Designing a nanobody against an Endozoicomonas helicase

The target was a helicase from Endozoicomonas, possibly just one domain of it: MKFRLLLWALGFMMKRASRKSQTFRKTLEGQDLTFQLSSKDGVARHYIVKDEQVYPVSGAITDPTFELSFASASKGFEILTAKNSQEAFMRGVQEQNIVATGDLSKMMWFQTMTSAMKG

The starting nanobody, numbered sequentially along its chain, was: QVQLQESGGGLVQAGGSLRLSCVASGRPVSELLMVWFRQAPGKERKFVAAIVLEVTFYAESVKGRFTISRDNAKNTVHLQMNSLKPEDTAVYYCHSPDEETDEEYWGKGTQVTVSS

Here is the predicted structure of the unmutated complex.
Amino acid sequence: MKFRLLLWALGFMMKRASRKSQTFRKTLEGQDLTFQLSSKDGVARHYIVKDEQVYPVSGAITDPTFELSFASASKGFEILTAKNSQEAFMRGVQEQNIVATGDLSKMMWFQTMTSAMKG
Amino acid sequence: QVQLQESGGGLVQAGGSLRLSCVASGRPVSELLMVWFRQAPGKERKFVAAIVLEVTFYAESVKGRFTISRDNAKNTVHLQMNSLKPEDTAVYYCHSPDEETDEEYWGKGTQVTVSS
Repeated sequence: MKFRLLLWALGFMMKRASRKSQTFRKTLEGQDLTFQLSSKDGVARHYIVKDEQVYPVSGAITDPTFELSFASASKGFEILTAKNSQEAFMRGVQEQNIVATGDLSKMMWFQTMTSAMKG
Repeated sequence: QVQLQESGGGLVQAGGSLRLSCVASGRPVSELLMVWFRQAPGKERKFVAAIVLEVTFYAESVKGRFTISRDNAKNTVHLQMNSLKPEDTAVYYCHSPDEETDEEYWGKGTQVTVSS
């Protein structure tokens, strides 16, 4: 499934960036959290952020610091790969294709971190 | 297991173009995360570009100048490098990580040299 492969590939890229990029590590300063990306049709992966490193883990965890739950794997793939990610995220929430739960104050950090990871 | 072979490197003047190829065997490239890295003398390997499914990623220093693509029929990934600069001089490596093992598969690398 495309979404499952994408979540794994994103984990690989974040893990590598946390080890190899000082610019990326700066976005992780002061963060100690776990976030989850999932879809209602059963795909899940969570990501532990600690000590300026990212540790991706397959599967779902209970009570992550925050979670982005997509209405389907297909919608998750579309939103995460959109060129204008802020617009795609906002539209996804508006159309109920994303449900964000947990500590939503971390959303600004998440966007900063993902922008620094993208080349 | 996956075996990778790069080709297409060479000497080119600044502003020129090169097209690198990475031929994979063992698994279809359509099922892999395929990554290009480069390494200048005395430096660490640096990320250049990646492709997984229909999604591409680029280092900021190459965005707009380099294009990664996939040819499933030839089980090959390409890196089209345009508007080359002397700073792009490096050995370019093709890489495909295995999600379930610690083993890393790398090609032998192909030298790209950009003269001013």

Every structure and binding effect here was inferred by computation, and none was observed in an experiment.

The first candidate was L53->V + P97->D + E99->Y. In the nanobody's CDR2, L53 lay against target K2, L5 and F77, while in CDR3, P97 met target W8 and F12, and E99 met W8. Predicted affinity fell sharply, and the starting design remained the parent, the best design so far. The variant had no reliable pose. A charged aspartate beside two aromatic rings could have been costly, but any of the three mutations might have contributed.

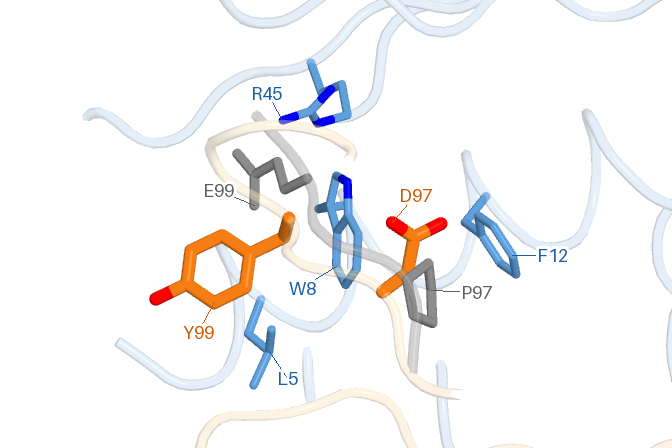
E99->Y and P97->D are laid onto the parent's pose near target L5, W8, F12 and R45, with old side chains gray, new ones orange and target residues blue. Throughout, dashed lines are the polar contacts of just the one model drawn; the discussion ignores those that don't recur across predictions.

Next came L32->R + F57->L. L32, in CDR1, had no stable contact, and F57, in CDR2, rested on target L10. One would expect this variant to bind about as tightly as the parent, which stayed. Neither new residue held a contact, so the ring's packing against L10 seemed dispensable.

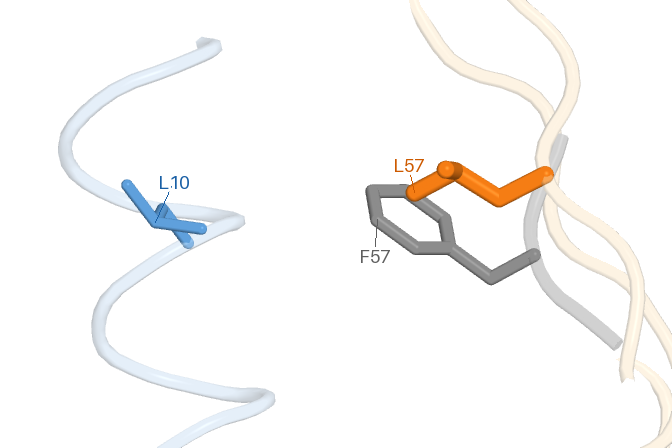
F57->L is shown with target L10.

We then had F57->L + H95->L, again replacing the ring on target L10, along with a CDR3 histidine that had no steady partner. Predicted binding improved, and this became the parent. L57 now lay against target K118, and L95 against target F12. Nearby, nanobody D102 formed a salt bridge with target K15, while nanobody E104 packed against F12 and paired with target R16. Leucine plausibly suited the hydrophobic F12 ring and helped seat CDR3, though this pair alone could not assign the credit.

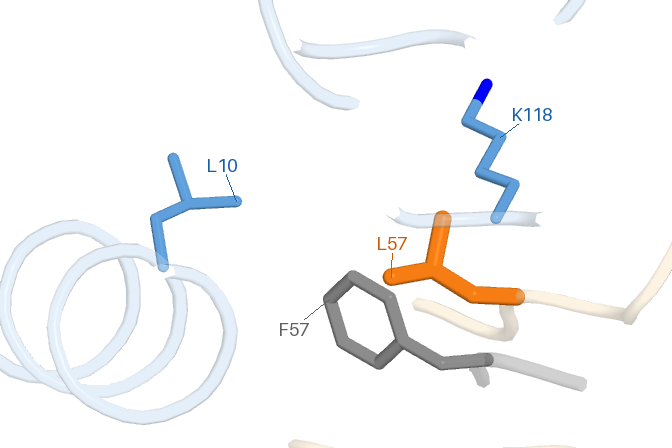
F57->L is shown with target L10 and K118.

The candidate L95->H + E100->D put histidine back in place of the leucine on target F12 and shortened a CDR3 glutamate that had no regular contact. The affinity prediction dropped steeply, and the parent was kept. H95 lost F12, the pose shifted, and nanobody L57 picked up target M13. The contacts of nanobody D102 and E104 with target K15, F12 and R16 disappeared. That suggested L95 supported its neighbors, although the change at 100 was not isolated.

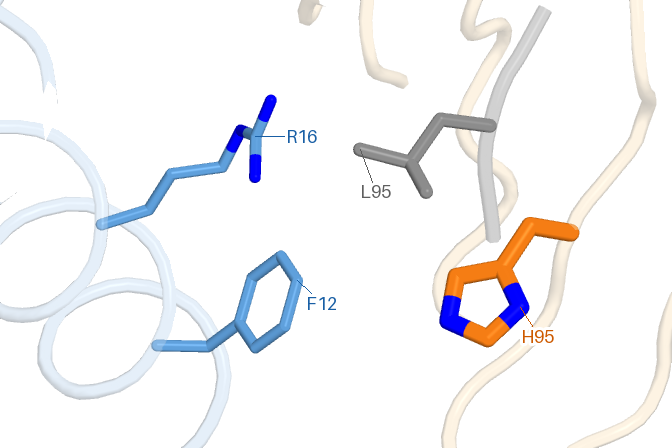
L95->H is shown with target F12 and R16.

In V52->D + P97->W, the CDR2 valine had been touching target L5 and A9, and the proline target W8 and F12. One would expect far weaker binding than the parent's, so neither mutation was kept. No dependable pose emerged. Burying a charge at 52 and squeezing a large ring in at 97 were both plausible liabilities.

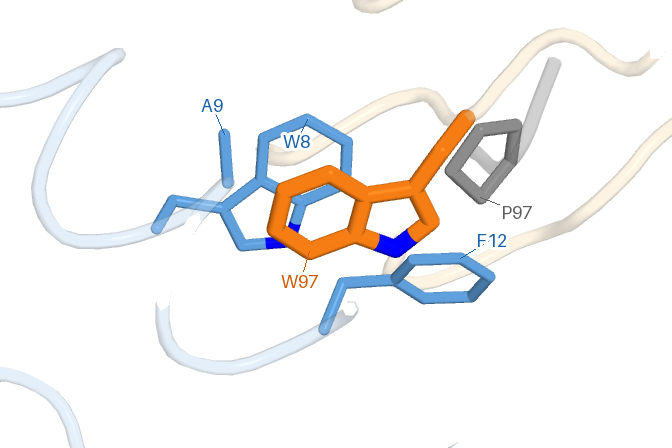
P97->W is laid onto the parent's pose beside target W8, A9 and F12.

L32->R was then tried alone, at a CDR1 position with no lasting target contact. Predicted binding worsened, and leucine stayed. The arginine only grazed target L5. It had appeared in a neutral pair on the earlier parent, and the contacts did not explain its cost here.

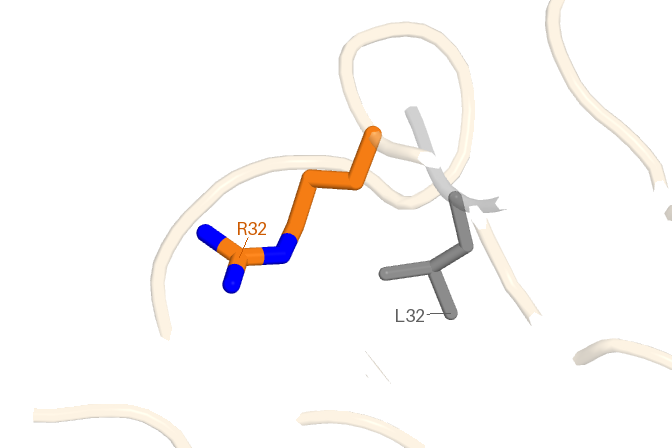
L32->R is shown, with no target residue near enough to draw.

L95->A trimmed the leucine that leaned on target F12. The computed affinity went down, and the parent stood. Alanine made no steady contact, and nanobody E99 lost a backbone hydrogen bond with target W8. As a single mutation, this was more direct evidence that position 95 needed enough side chain to reach the ring.

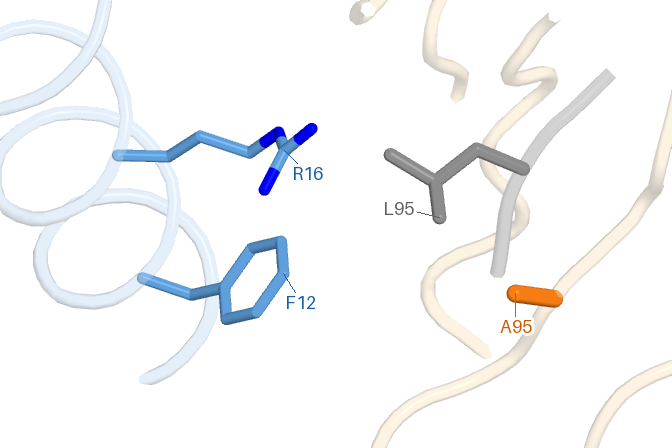
L95->A is shown with target F12 and R16.

Y58->E replaced a CDR2 tyrosine that just brushed target K118. One would expect much the same binding as the parent's, and the mutation was not adopted. Glutamate also only brushed K118, so opposite charges did not by themselves make a salt bridge. Nanobody E99's backbone hydrogen bond with target W8 vanished here too, apparently at little cost.

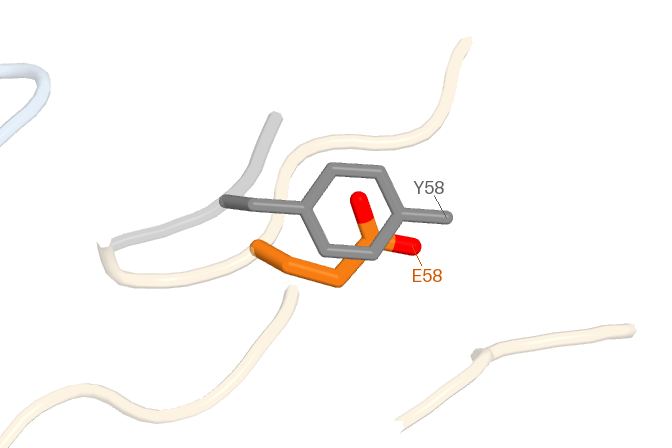
Y58->E is shown, with no target residue within drawing distance.

E31->F exchanged a CDR1 glutamate that skimmed target L5 for an aromatic ring. Predicted binding held, and the parent was unchanged. Phenylalanine found no stable partner, so this position probably lay too far toward the edge for added hydrophobic surface to help.

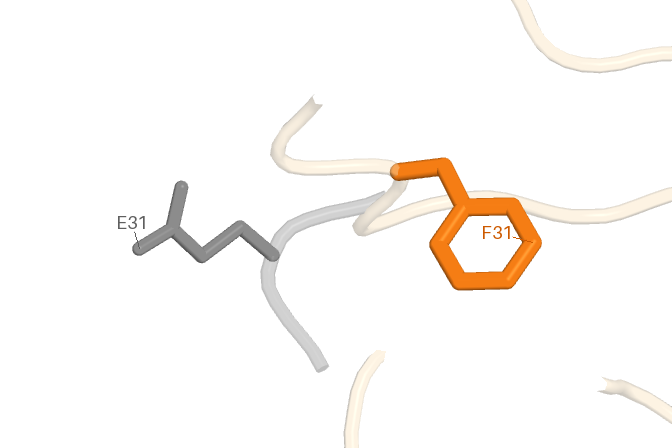
E31->F is shown with the old binder laid onto the new pose and no target residue near enough to draw.

The candidate V52->M + V55->H + E104->M altered three contact points. V52 touched target L5 and A9, V55 in CDR2 touched target F77 and T81, and E104 lay on target F12 while pairing with R16. Predicted affinity was far lower, and the set was dropped. There was no trustworthy pose to inspect. Crowding by two larger CDR2 residues could have mattered, as could removing the charge opposite R16.

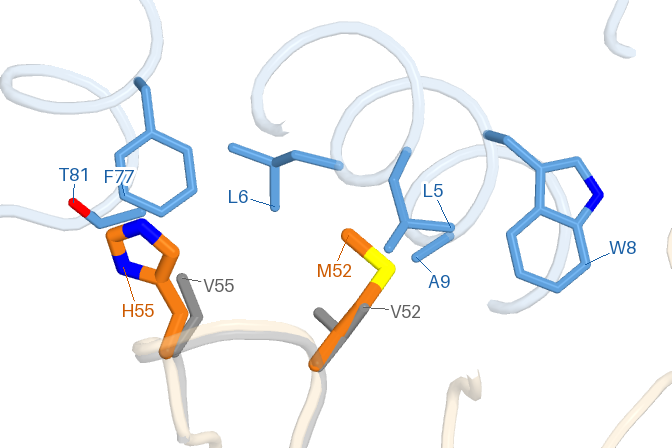
V52->M and V55->H are laid onto the parent's pose among target L5, L6, W8, A9, F77 and T81.

L95->Y put an aromatic residue where leucine met target F12. One would expect this variant to bind more weakly than the parent, which was retained. Tyrosine hardly touched F12. Nanobody E104 also lost that ring, D102 lost its salt bridge with target K15, and E99 lost its backbone hydrogen bond with target W8. With alanine, histidine and tyrosine all failing to pack there, the site seemed to prefer a medium aliphatic side chain.

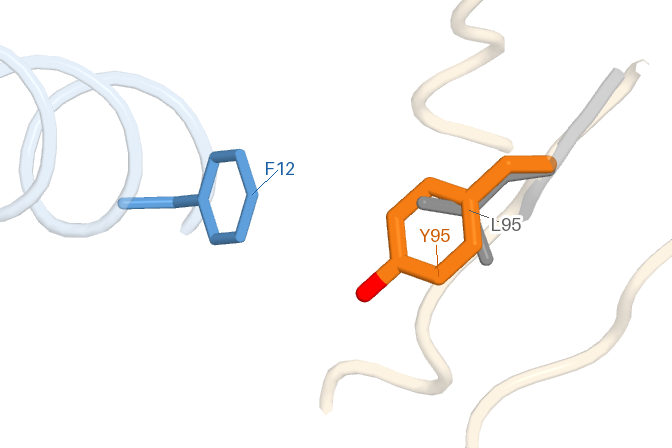
L95->Y is shown beside target F12, with the old binder laid onto the new pose.

Then came L33->P + V55->A + E99->N. L33, in CDR1, covered target W8, A9 and F12, V55 met target F77 and T81, and E99 both packed and hydrogen-bonded with W8. Predicted binding worsened greatly, and the parent remained. No convincing pose was found. Proline might have distorted the backbone while alanine left a gap, but the three effects could not be separated.

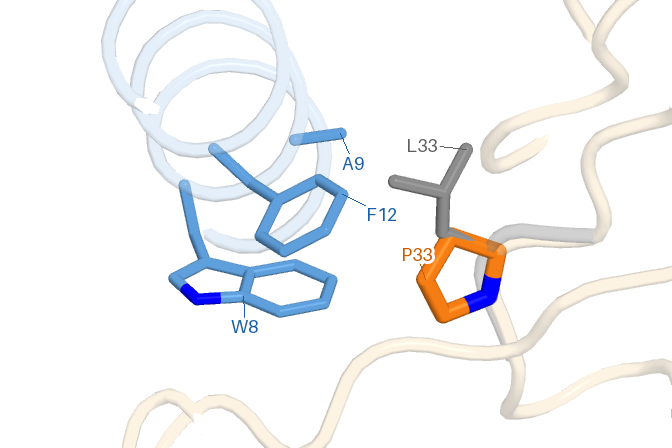
L33->P is laid onto the parent's pose near target W8, A9 and F12.

L57->A shortened the leucine resting against target K118. The affinity prediction was down, so leucine stayed. Alanine had no steady contact. Lysine carries a hydrocarbon stretch beneath its charged tip, and leucine was probably long enough to use that surface where alanine was not.

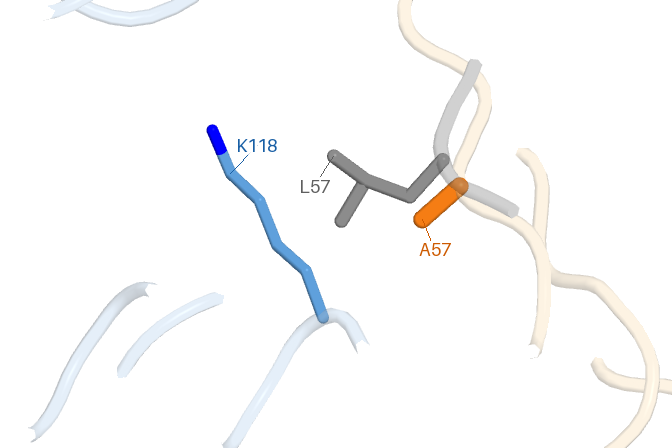
L57->A is shown with target K118.

In E31->Y + L57->I + P97->T, the old residues had respectively grazed target L5, lain against target K118, and packed against target W8 and F12. One would expect binding comparable to the parent's, and nothing was carried forward. Y31 only skimmed target M1, while I57 and T97 kept their predecessors' contacts. Nanobody E99 gained salt bridges with target R4 and R45 but lost its backbone hydrogen bond with W8, and nanobody V52 lost L5. The similarly sized replacements at 57 and 97 appeared tolerable, and the gains and losses may have cancelled.

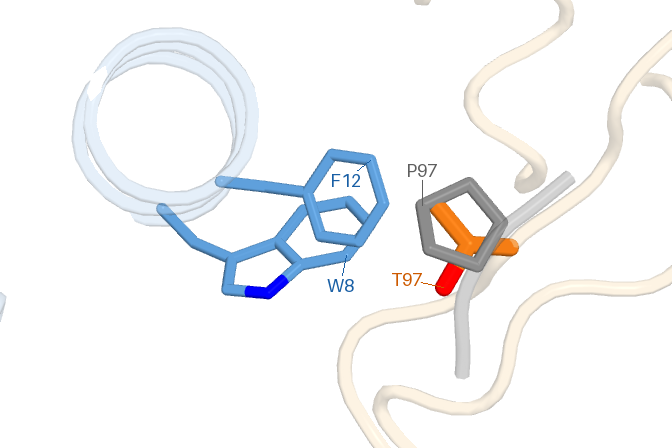
P97->T is shown with target W8 and F12.

The candidate L53->V + L95->H + P97->V changed the residue on target K2, L5 and F77, the one on target F12, and the one on target W8 and F12. Predicted binding worsened, leaving the parent in place. Both valines preserved the old contacts, but H95 again failed to engage F12. Nanobody D102 and E104 lost their salt bridges with target K15 and R16, and framework W106 lost its packing against R16. The resemblance to the earlier reversion made histidine the likeliest cause.

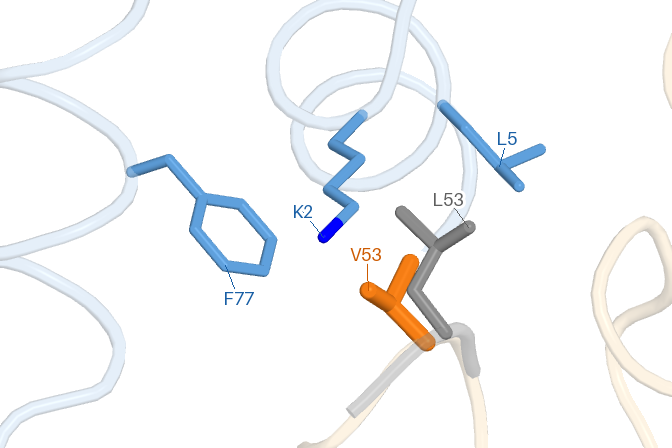
L53->V is shown with target K2, L5 and F77.

D102->N + E104->N neutralized two CDR3 acids. D102 had hydrogen-bonded with target W8 and paired with K15, while E104 had touched target F12 and paired with R16. Computed affinity fell a long way, and both acids were retained. The variant gave no reliable pose. This basic stretch of target helix probably favored negative charge opposite it, though shortening residue 104 could also have cost packing.

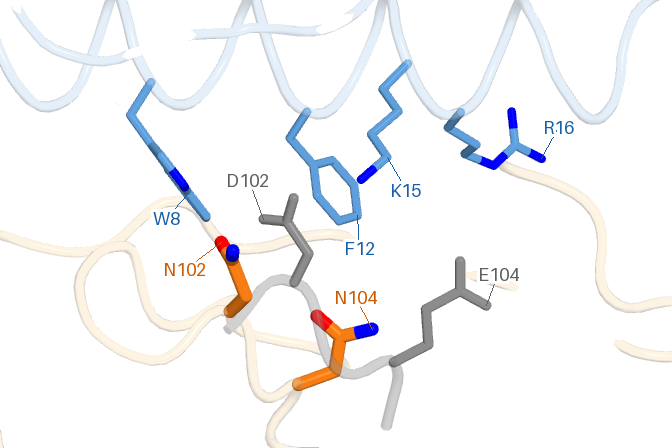
E104->N and D102->N are shown with target W8, F12, K15 and R16.

L57->I + E99->L changed the leucine on target K118 and the glutamate that packed and hydrogen-bonded with target W8. One would expect much weaker binding than the parent's, and the pair was discarded. Again the pose could not be placed with confidence. Since I57 had been tolerated in another combination, suspicion fell on position 99, where an acid might suit the nearby target arginines better than leucine did.

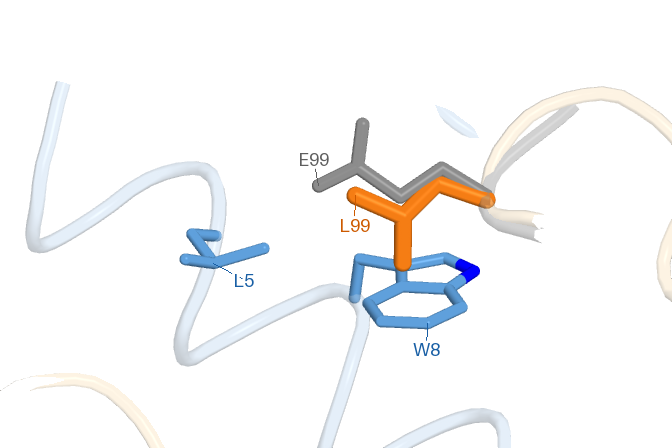
E99->L is laid onto the parent's pose near target L5 and W8.

V52->L added one carbon to the residue touching target L5 and A9. Predicted binding improved, and this became the parent. L52 kept L5 but no longer packed against A9, and nanobody L33 lost target F12, so the list of contacts did not explain the gain. Leucine may simply have fitted L5 more snugly. Aspartate and methionine had been tried here only alongside other mutations, so they offered no clean comparison.

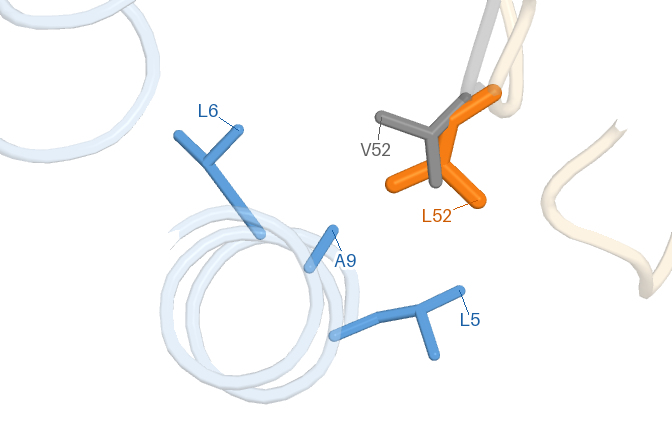
V52->L is shown with target L5, L6 and A9.

The candidate P28->A + Y58->E + E100->D touched all three CDRs. P28 and E100 had no stable contacts, and Y58 only brushed target K118. Predicted affinity rose, and all three mutations were kept. None of the new residues held a target contact, and Y58->E alone had been neutral on the previous parent. An effect on loop shape or overall charge was possible, but the contacts gave no explanation.

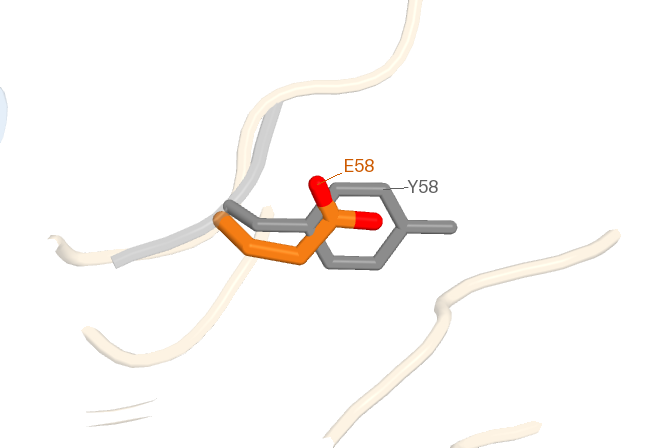
Y58->E is shown, with no target residue close enough to draw.

That was the best design overall, with a confidently modelled interface and far better predicted binding than the start. It carried P28->A + V52->L + F57->L + Y58->E + H95->L + E100->D, and its sequence was: QVQLQESGGGLVQAGGSLRLSCVASGRAVSELLMVWFRQAPGKERKFVAAILLEVTLEAESVKGRFTISRDNAKNTVHLQMNSLKPEDTAVYYCLSPDEDTDEEYWGKGTQVTVSS

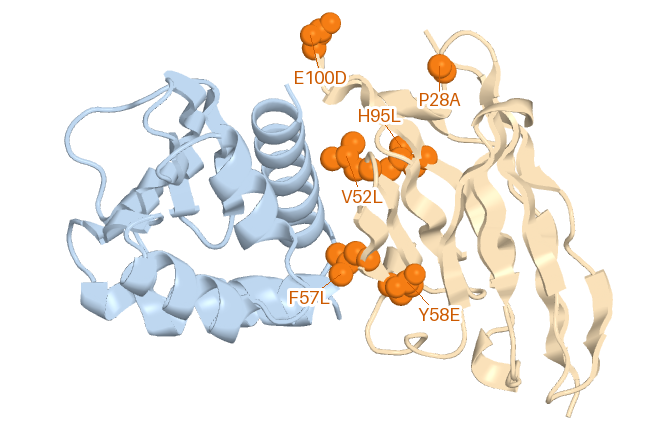
The final complex shows the target in pale blue and the nanobody in pale orange, with side chains that differ from the start as orange spheres.

So what did this target want? The predictions favored hydrophobic cover along its first helix. Nanobody L52 and L53 met target L5, L33 met W8 and A9, P97 met W8 and F12, and L95 met F12, while the framework supplied F47 against target M13 and F37 and W106 against R16. Nanobody L53 and V55 extended that cover to target F77, and L57 reached target K118. The clearest preferences were for leucine at 52, 57 and 95, with a compact residue apparently enough at 97.

Around that core, the predictions favored keeping the nanobody's acids, with E54 paired to target K2, E99 and D102 at target W8, and E104 at target F12. The salt bridges to target K15 and R16 were absent from the final model, so those particular pairings were less certain than the acids' general usefulness. The predictions argued against alanine at 57 or 95, histidine or tyrosine at 95, and arginine at 32. From combined mutations only, they also cautioned against charge at 52, charge or bulk at 97, proline at 33, replacing V55, and removing the acids at 99, 102 and 104.